The starting design is a 70-residue minibinder against a restriction endonuclease from Comamonadaceae.

Target: MQPGLSAQLRRGRPSINADWSISVFDADGSQISLIPSRALARGGIGYVFERFACLDYERRGYVVEQRSSLGYLDRGIDLVADAPGERIFVQCKFTLQSLGPKKIEQLLYAASSFIQQNLIDGANYFDLVVPALEIAFPRNRRNGGRNAAYEAFSARNRLQRSVVLRVVEVPIELPDVLVSGDGV

Starting design: MKLVKLDVYPDKKGRIVISMLFELDDLQELRLQTFFIRLYLKKVGMEVLNIKIYKHKNGKYRAHITAREK

Modelled complex:
Amino acid sequence: MQPGLSAQLRRGRPSINADWSISVFDADGSQISLIPSRALARGGIGYVFERFACLDYERRGYVVEQRSSLGYLDRGIDLVADAPGERIFVQCKFTLQSLGPKKIEQLLYAASSFIQQNLIDGANYFDLVVPALEIAFPRNRRNGGRNAAYEAFSARNRLQRSVVLRVVEVPIELPDVLVSGDGV
Amino acid sequence: MKLVKLDVYPDKKGRIVISMLFELDDLQELRLQTFFIRLYLKKVGMEVLNIKIYKHKNGKYRAHITAREK
Repeated sequence: MQPGLSAQLRRGRPSINADWSISVFDADGSQISLIPSRALARGGIGYVFERFACLDYERRGYVVEQRSSLGYLDRGIDLVADAPGERIFVQCKFTLQSLGPKKIEQLLYAASSFIQQNLIDGANYFDLVVPALEIAFPRNRRNGGRNAAYEAFSARNRLQRSVVLRVVEVPIELPDVLVSGDGV
Repeated sequence: MKLVKLDVYPDKKGRIVISMLFELDDLQELRLQTFFIRLYLKKVGMEVLNIKIYKHKNGKYRAHITAREK
């Protein structure tokens, strides 16, 4: 865990550069951090993705608490997003590979106590947020059917009447064009 | 990350295929950048057919990405 990086990200807006480093800007547009590509590969991208997800929920009108600001105390829930009559418990998982059924069980177990202790009298959701659904839950190669871990996650959602479980794709905003900056 | 080679050619059905070879000295960094490239290709309407990551004899790591228009 890198508490300093996580704290900087909560106050800023990350932007991916053409060289795959990430600049973090404050509200005034000043760069407050630059995260090199190697640091992102060593774990920094996970915190950046949580920030992208937070901004996505805010854009959709939710008030968001970023629990990862608590460092090692964030027990399986990265964000809590609230709207009238609705609470979304969010776990962000930046993954370069598919998620298997055992990983899904681990995520649900880690989140279950906090969720059950913090339900509202209204609609409660648990969102597993990934950057690319087709990578996290690829279709079964042999028969083209739906991914077993995806099905197991969705089916558990229907069996837990107090909380609706969802898999949510939050796409990462990529640079559109490499800009030479020849300043003509 | 360095683009070592870029080939563009049609497949048997006339669809555009792009073959790219990237090189970088760090494996984890290459894996992350390759993941971003995969997301970018999907964004612009390409289907990624294959990704191979390996250590080249020069001591650096390479990623070979093949993609086809949808």

The binder docks through its first helix, laying Leu32, Phe35 and Phe36 across a hydrophobic target surface that includes Trp20, Ile45 and Phe94. Nearby, binder Asp25, Asp26 and Glu29 form salt bridges with target Arg38 or Arg42. All structures and effects on binding here are computational predictions, not measurements.

## Mutant 1

The predicted effect of L32A/R38F/L39Y on binding is strongly detrimental. Binder Leu32 had packed against target Leu40, Ala41, Ile45 and Phe94, and the mutant cannot be placed reliably. Alanine probably leaves a cavity, though the two new aromatics may contribute.

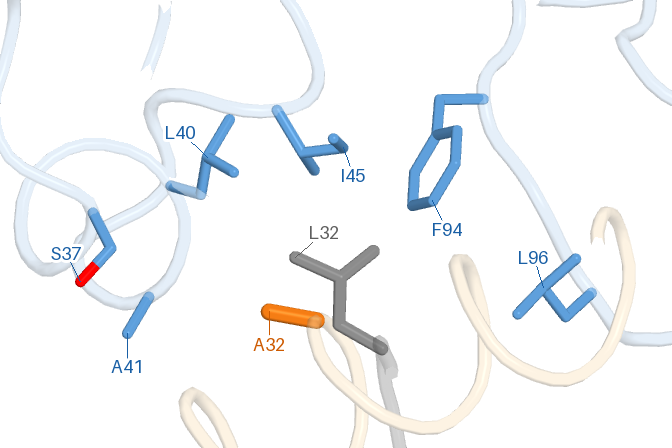
L32A near target Leu40, Ile45 and Phe94, with the old side chain gray, the new orange and target residues blue. Throughout, dashed lines are the polar contacts of just the one model drawn; the description keeps to bonds found in a majority of the models.

## Mutant 2

The modelled affinity conferred by L6K/K43Q exceeds that of the start, making this the running best. Binder Lys43 only grazed target Leu174 and Asp176, whereas glutamine hydrogen-bonds to the backbone of target Ile172. That bond is the likelier cause, since neither residue at binder position 6 makes steady contact.

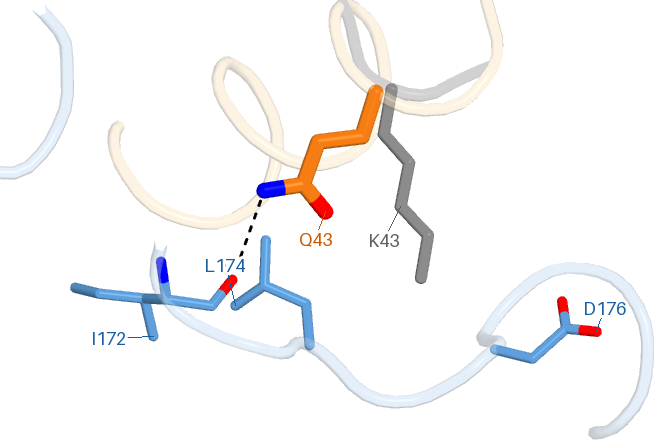
K43Q beside target Ile172, Leu174 and Asp176.

## Mutant 3

In mutant Q28R/R31M/Q43L, predicted binding is diminished. Binder Met31 gains packing against target Leu96, and Arg28 stays peripheral. Leu43, however, has no side-chain amide to bond with target Ile172, a loss that may outweigh the new contacts.

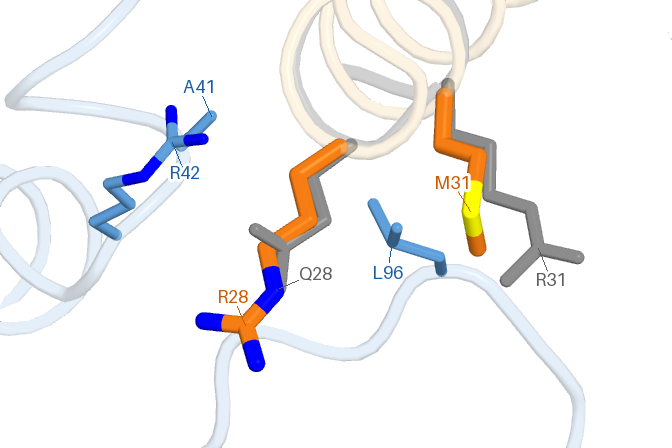
Q28R/R31M near target Ala41, Arg42 and Leu96.

## Mutant 4

K6N/E29Q/Q33M is expected to weaken binding greatly. Target Arg38 loses its salt bridges to binder positions 29 and 25, while Met33 keeps the packing against target Trp20 but drops the hydrogen bond to Ser37. Lost charge pairing is a plausible cause.

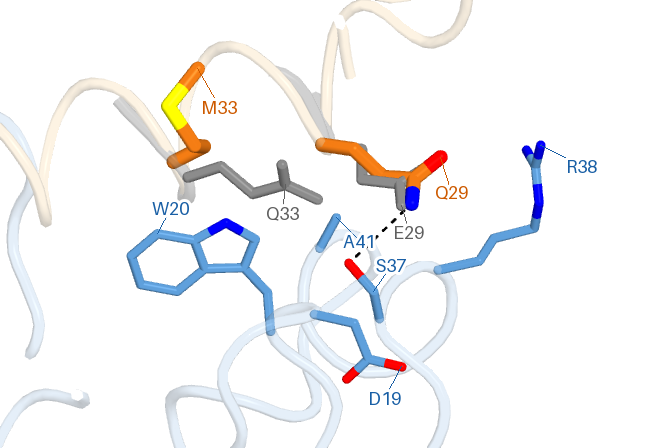
E29Q/Q33M near target Trp20, Ser37 and Arg38.

## Mutant 5

The computed effect of L32I/F35Q/F36R on binding is severely detrimental, and no dependable pose emerges. Binder Phe35 had covered target Phe94 and Leu96, and Phe36 had met Trp20 and Ile45. Burying polar replacements there would probably cost hydration with little in return.

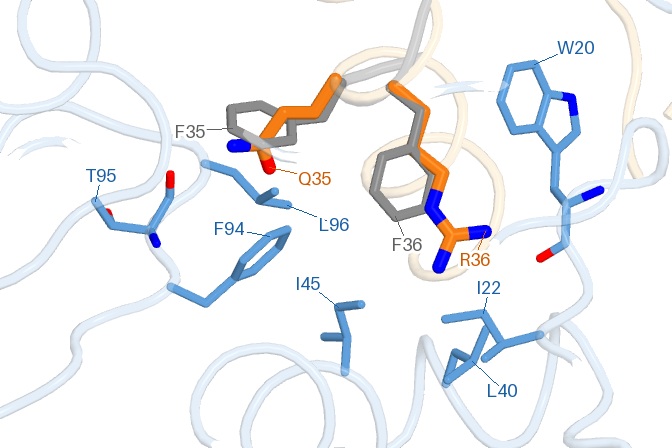
F35Q/F36R, overlaid on the earlier pose, near target Trp20, Ile45 and Phe94.

## Mutant 6

The predicted affinity of D26Y/R31M/F36V trails far behind that of the running best. Its placement is uncertain, but tyrosine cannot keep Asp26's salt bridge to target Arg42, and valine likely underfills the space that binder Phe36 occupied.

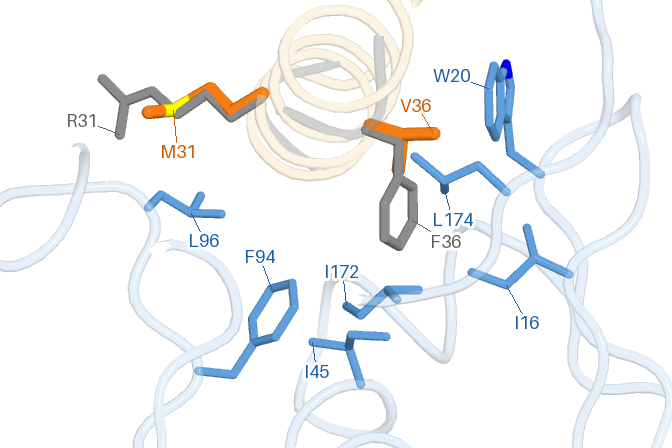
R31M/F36V, overlaid on the earlier pose, near target Trp20, Phe94 and Leu96.

## Mutant 7

With F35H/Y40L, modelled binding is sharply diminished, leaving the pose unresolved. Histidine brings polarity to a hydrophobic contact, and leucine lacks the hydroxyl with which binder Tyr40 could bond to target Asp176. Either could matter.

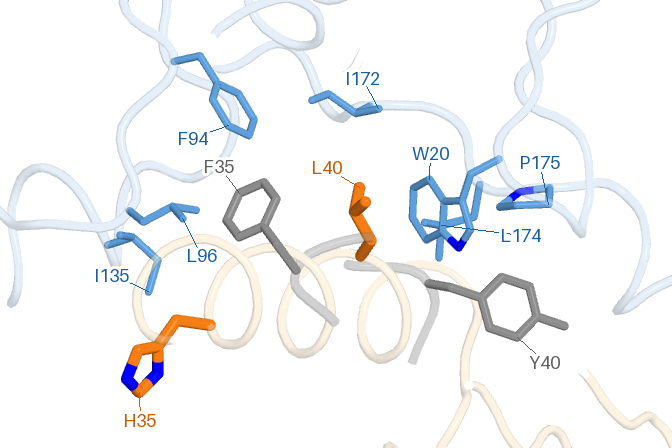
F35H/Y40L near target Phe94, Leu96 and Leu174.

## Mutant 8

K6I/Q33I/F36V is expected to weaken binding substantially, and it yields no trustworthy pose. Isoleucine cannot reproduce Gln33's bond to target Ser37. Both mutants carrying Val36 have fared badly, which casts suspicion on that small, branched residue without isolating it.

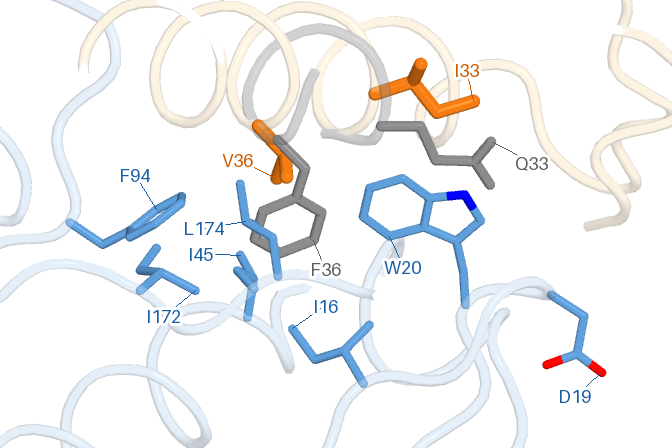
Q33I/F36V near target Ile16, Trp20 and Ile45.

## Mutant 9

The predicted effect of D26Q/E29Y/L32G on binding is highly unfavorable, with no settled docking position. Two acids that paired with target Arg38 and Arg42 disappear. Glycine also removes Leu32's packing and may loosen the binder helix.

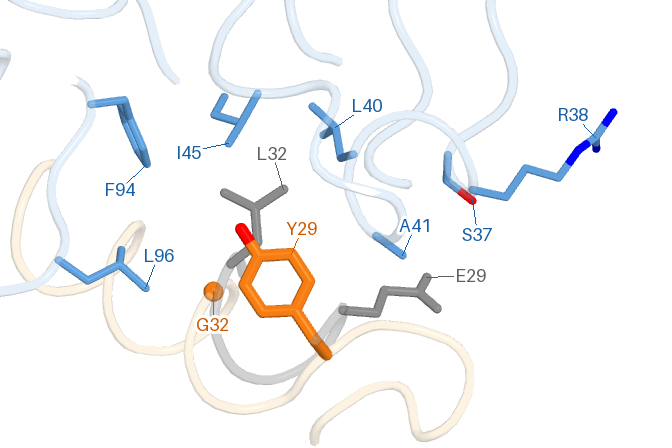
E29Y/L32G near target Ser37, Arg38 and Ile45.

## Mutant 10

The computed affinity of D25S/F35L/R38Q trails that of the running best. Binder Ser25 loses the salt bridge to target Arg38, and Leu35 reaches only target Phe94 and Leu96, while binder Gln38 still meets Ile135. Lost charge and reduced coverage may both contribute.

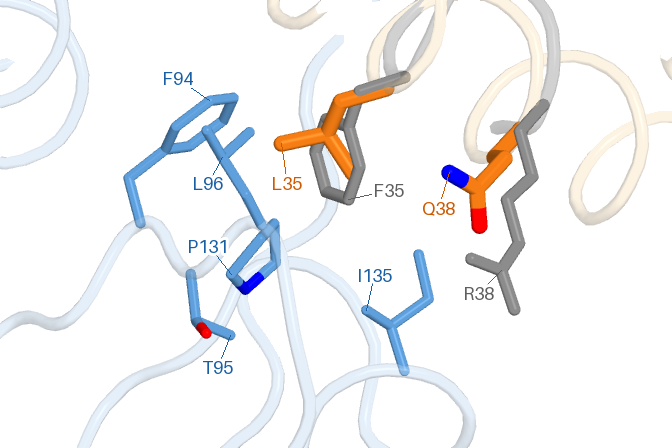
F35L/R38Q near target Phe94, Leu96 and Ile135.

## Mutant 11

In F22M/L32R/Q43H, predicted binding is greatly diminished and the pose becomes unreliable. Binder Phe22 had no steady contact to lose. More likely, arginine fits poorly into Leu32's hydrophobic site, and histidine may disrupt the bond to target Ile172.

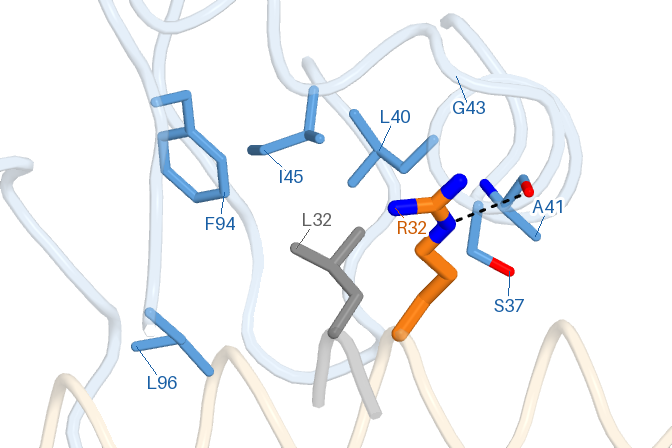
L32R near target Leu40, Ala41 and Ile45.

## Mutant 12

Q28P/Q33I/Y40R is expected to improve binding and becomes the running best. Binder Arg40 replaces a hydrogen bond to target Asp176 with a salt bridge while still lying against Leu174 and Val177, which may explain the gain. Binder Ile33 keeps contact with target Trp20, suggesting that Gln33's hydrogen bond was dispensable. Pro28 sits near the start of the binder helix, where proline is more easily tolerated.

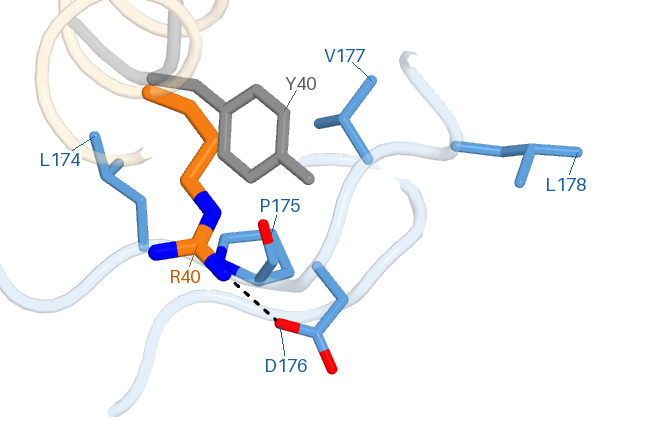
Y40R beside target Leu174, Asp176 and Val177.

## Mutant 13

The modelled effect of V8L/L32F/R40K on binding is strongly detrimental, and no reliable complex forms. Binder Val8 made no lasting contact. Phenylalanine may overcrowd Leu32's site, and lysine, though still positive, may engage target Asp176 less well than arginine.

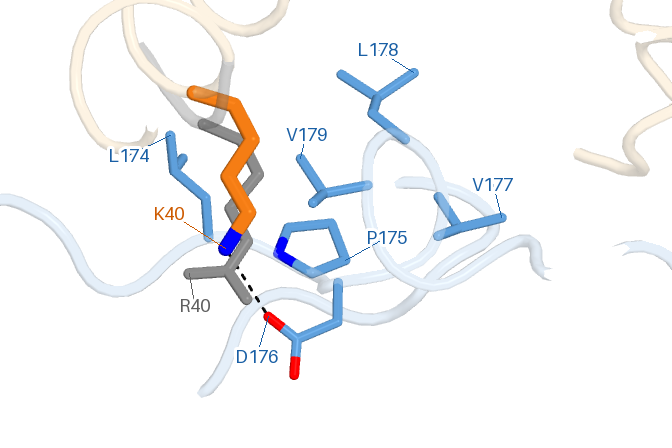
R40K beside target Leu174, Asp176 and Val177.

## Mutant 14

The predicted affinity of I18V/F35I/R38L roughly equals that of the running best, which is retained. Binder positions 35 and 38 both release target Ile135, and position 18 shifts from target Val179 to Leu178. New packing elsewhere, including binder Met20 against target Val177, may compensate.

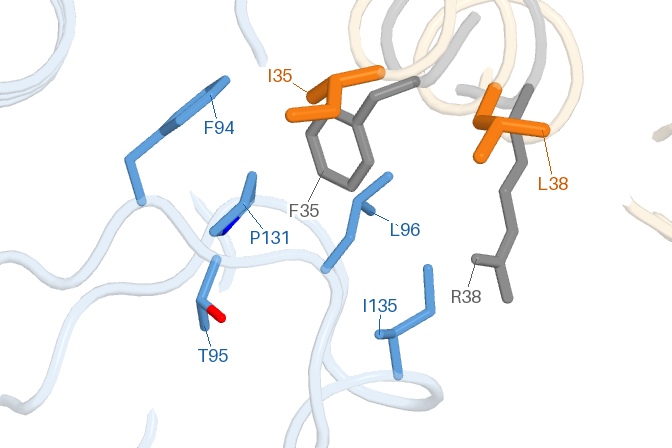
F35I/R38L near target Phe94, Leu96 and Ile135.

## Mutant 15

With I18V/F22Y/K42Y, computed binding is enhanced, and all three substitutions carry forward. Binder Lys42 had formed a salt bridge with target Glu134. Tyrosine instead packs against target Ala132, Glu134 and Ile135, and hydrogen-bonds to Glu169 and the backbone of Leu133 and Glu134.

This broader fit plausibly drives the gain, since binder Tyr22 only brushes the target. However, binder Val18 and Lys6 now also engage target Leu178, so Tyr42 cannot take sole credit.

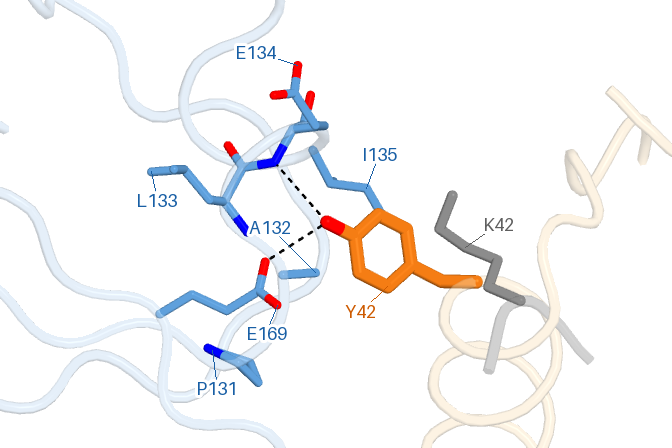
K42Y among target Ala132, Glu134, Ile135 and Glu169.

## Mutant 16

F36L/V44Y/K70R is expected to leave binding about as is, so the running best stands. Binder Leu36 keeps target Trp20, Phe94 and Leu174 but loses Ile16, Leu40 and Ile45. Binder Tyr44 may offset this through new hydrogen bonds to target Asp176 and the backbone of Val177 and Leu178. Binder position 70 stays off the interface.

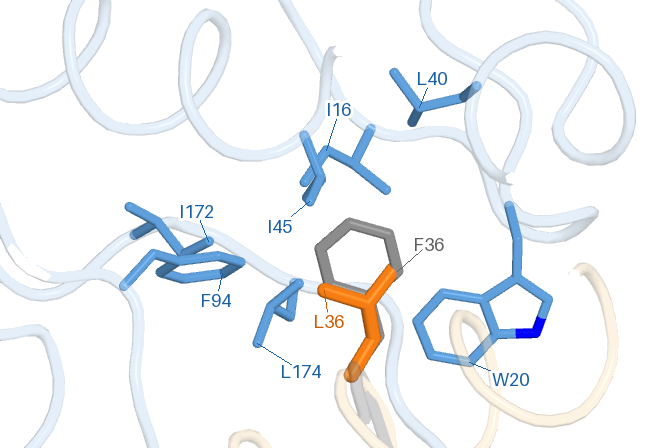
F36L near target Trp20, Ile45 and Phe94.

## Mutant 17

The predicted effect of I33Y/F35W/Y42L on binding is severely detrimental. Binder Leu42 retains some packing but none of tyrosine's hydrogen bonds. Binder Tyr33 gains a bond to target Ser37 and Trp35 reaches Ile45, yet their bulk may shift the binder, whose Lys6 and Val18 lose target Leu178.

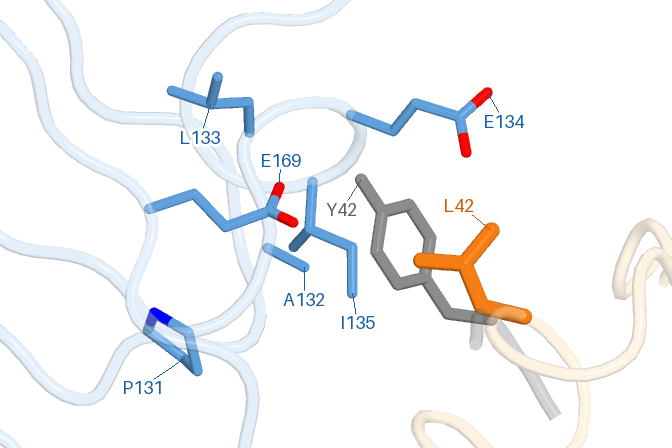
Y42L near target Glu134, Ile135 and Glu169.

## The resulting design

Mutant 15 is the overall best, predicted to bind far better than the start. It carries L6K/I18V/F22Y/Q28P/Q33I/Y40R/K42Y/K43Q.

Final design: MKLVKKDVYPDKKGRIVVSMLYELDDLPELRLITFFIRLRLYQVGMEVLNIKIYKHKNGKYRAHITAREK

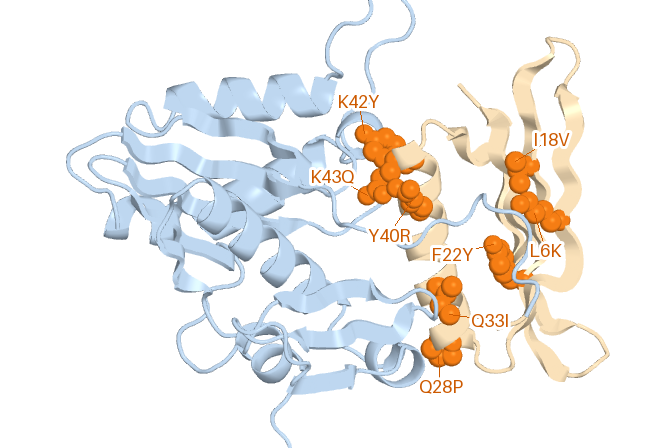
The final complex, with the target pale blue, the binder pale orange and substituted side chains as orange spheres.

Because the substitutions came in groups, preferences at single positions are inferences. The predictions favor a hydrophobic helix face, with binder Leu32, Ile33, Phe35, Phe36 and Leu39 covering the target surface around Trp20, Ile45, Phe94 and Leu174. Every mutant replacing Leu32 fares much worse, whereas Ile35 or Leu36 appears tolerable alongside new contacts elsewhere.

Around this core, they favor binder acids at 25, 26 and 29 facing target Arg38 and Arg42, and arginine at 40 along target Leu174 and Val177. Tyrosine at binder position 42 and glutamine at 43 supply hydrogen bonds to the target backbone. The predictions argue against removing those acids or hydrogen bonds, resizing position 32, and putting small or polar side chains into the core.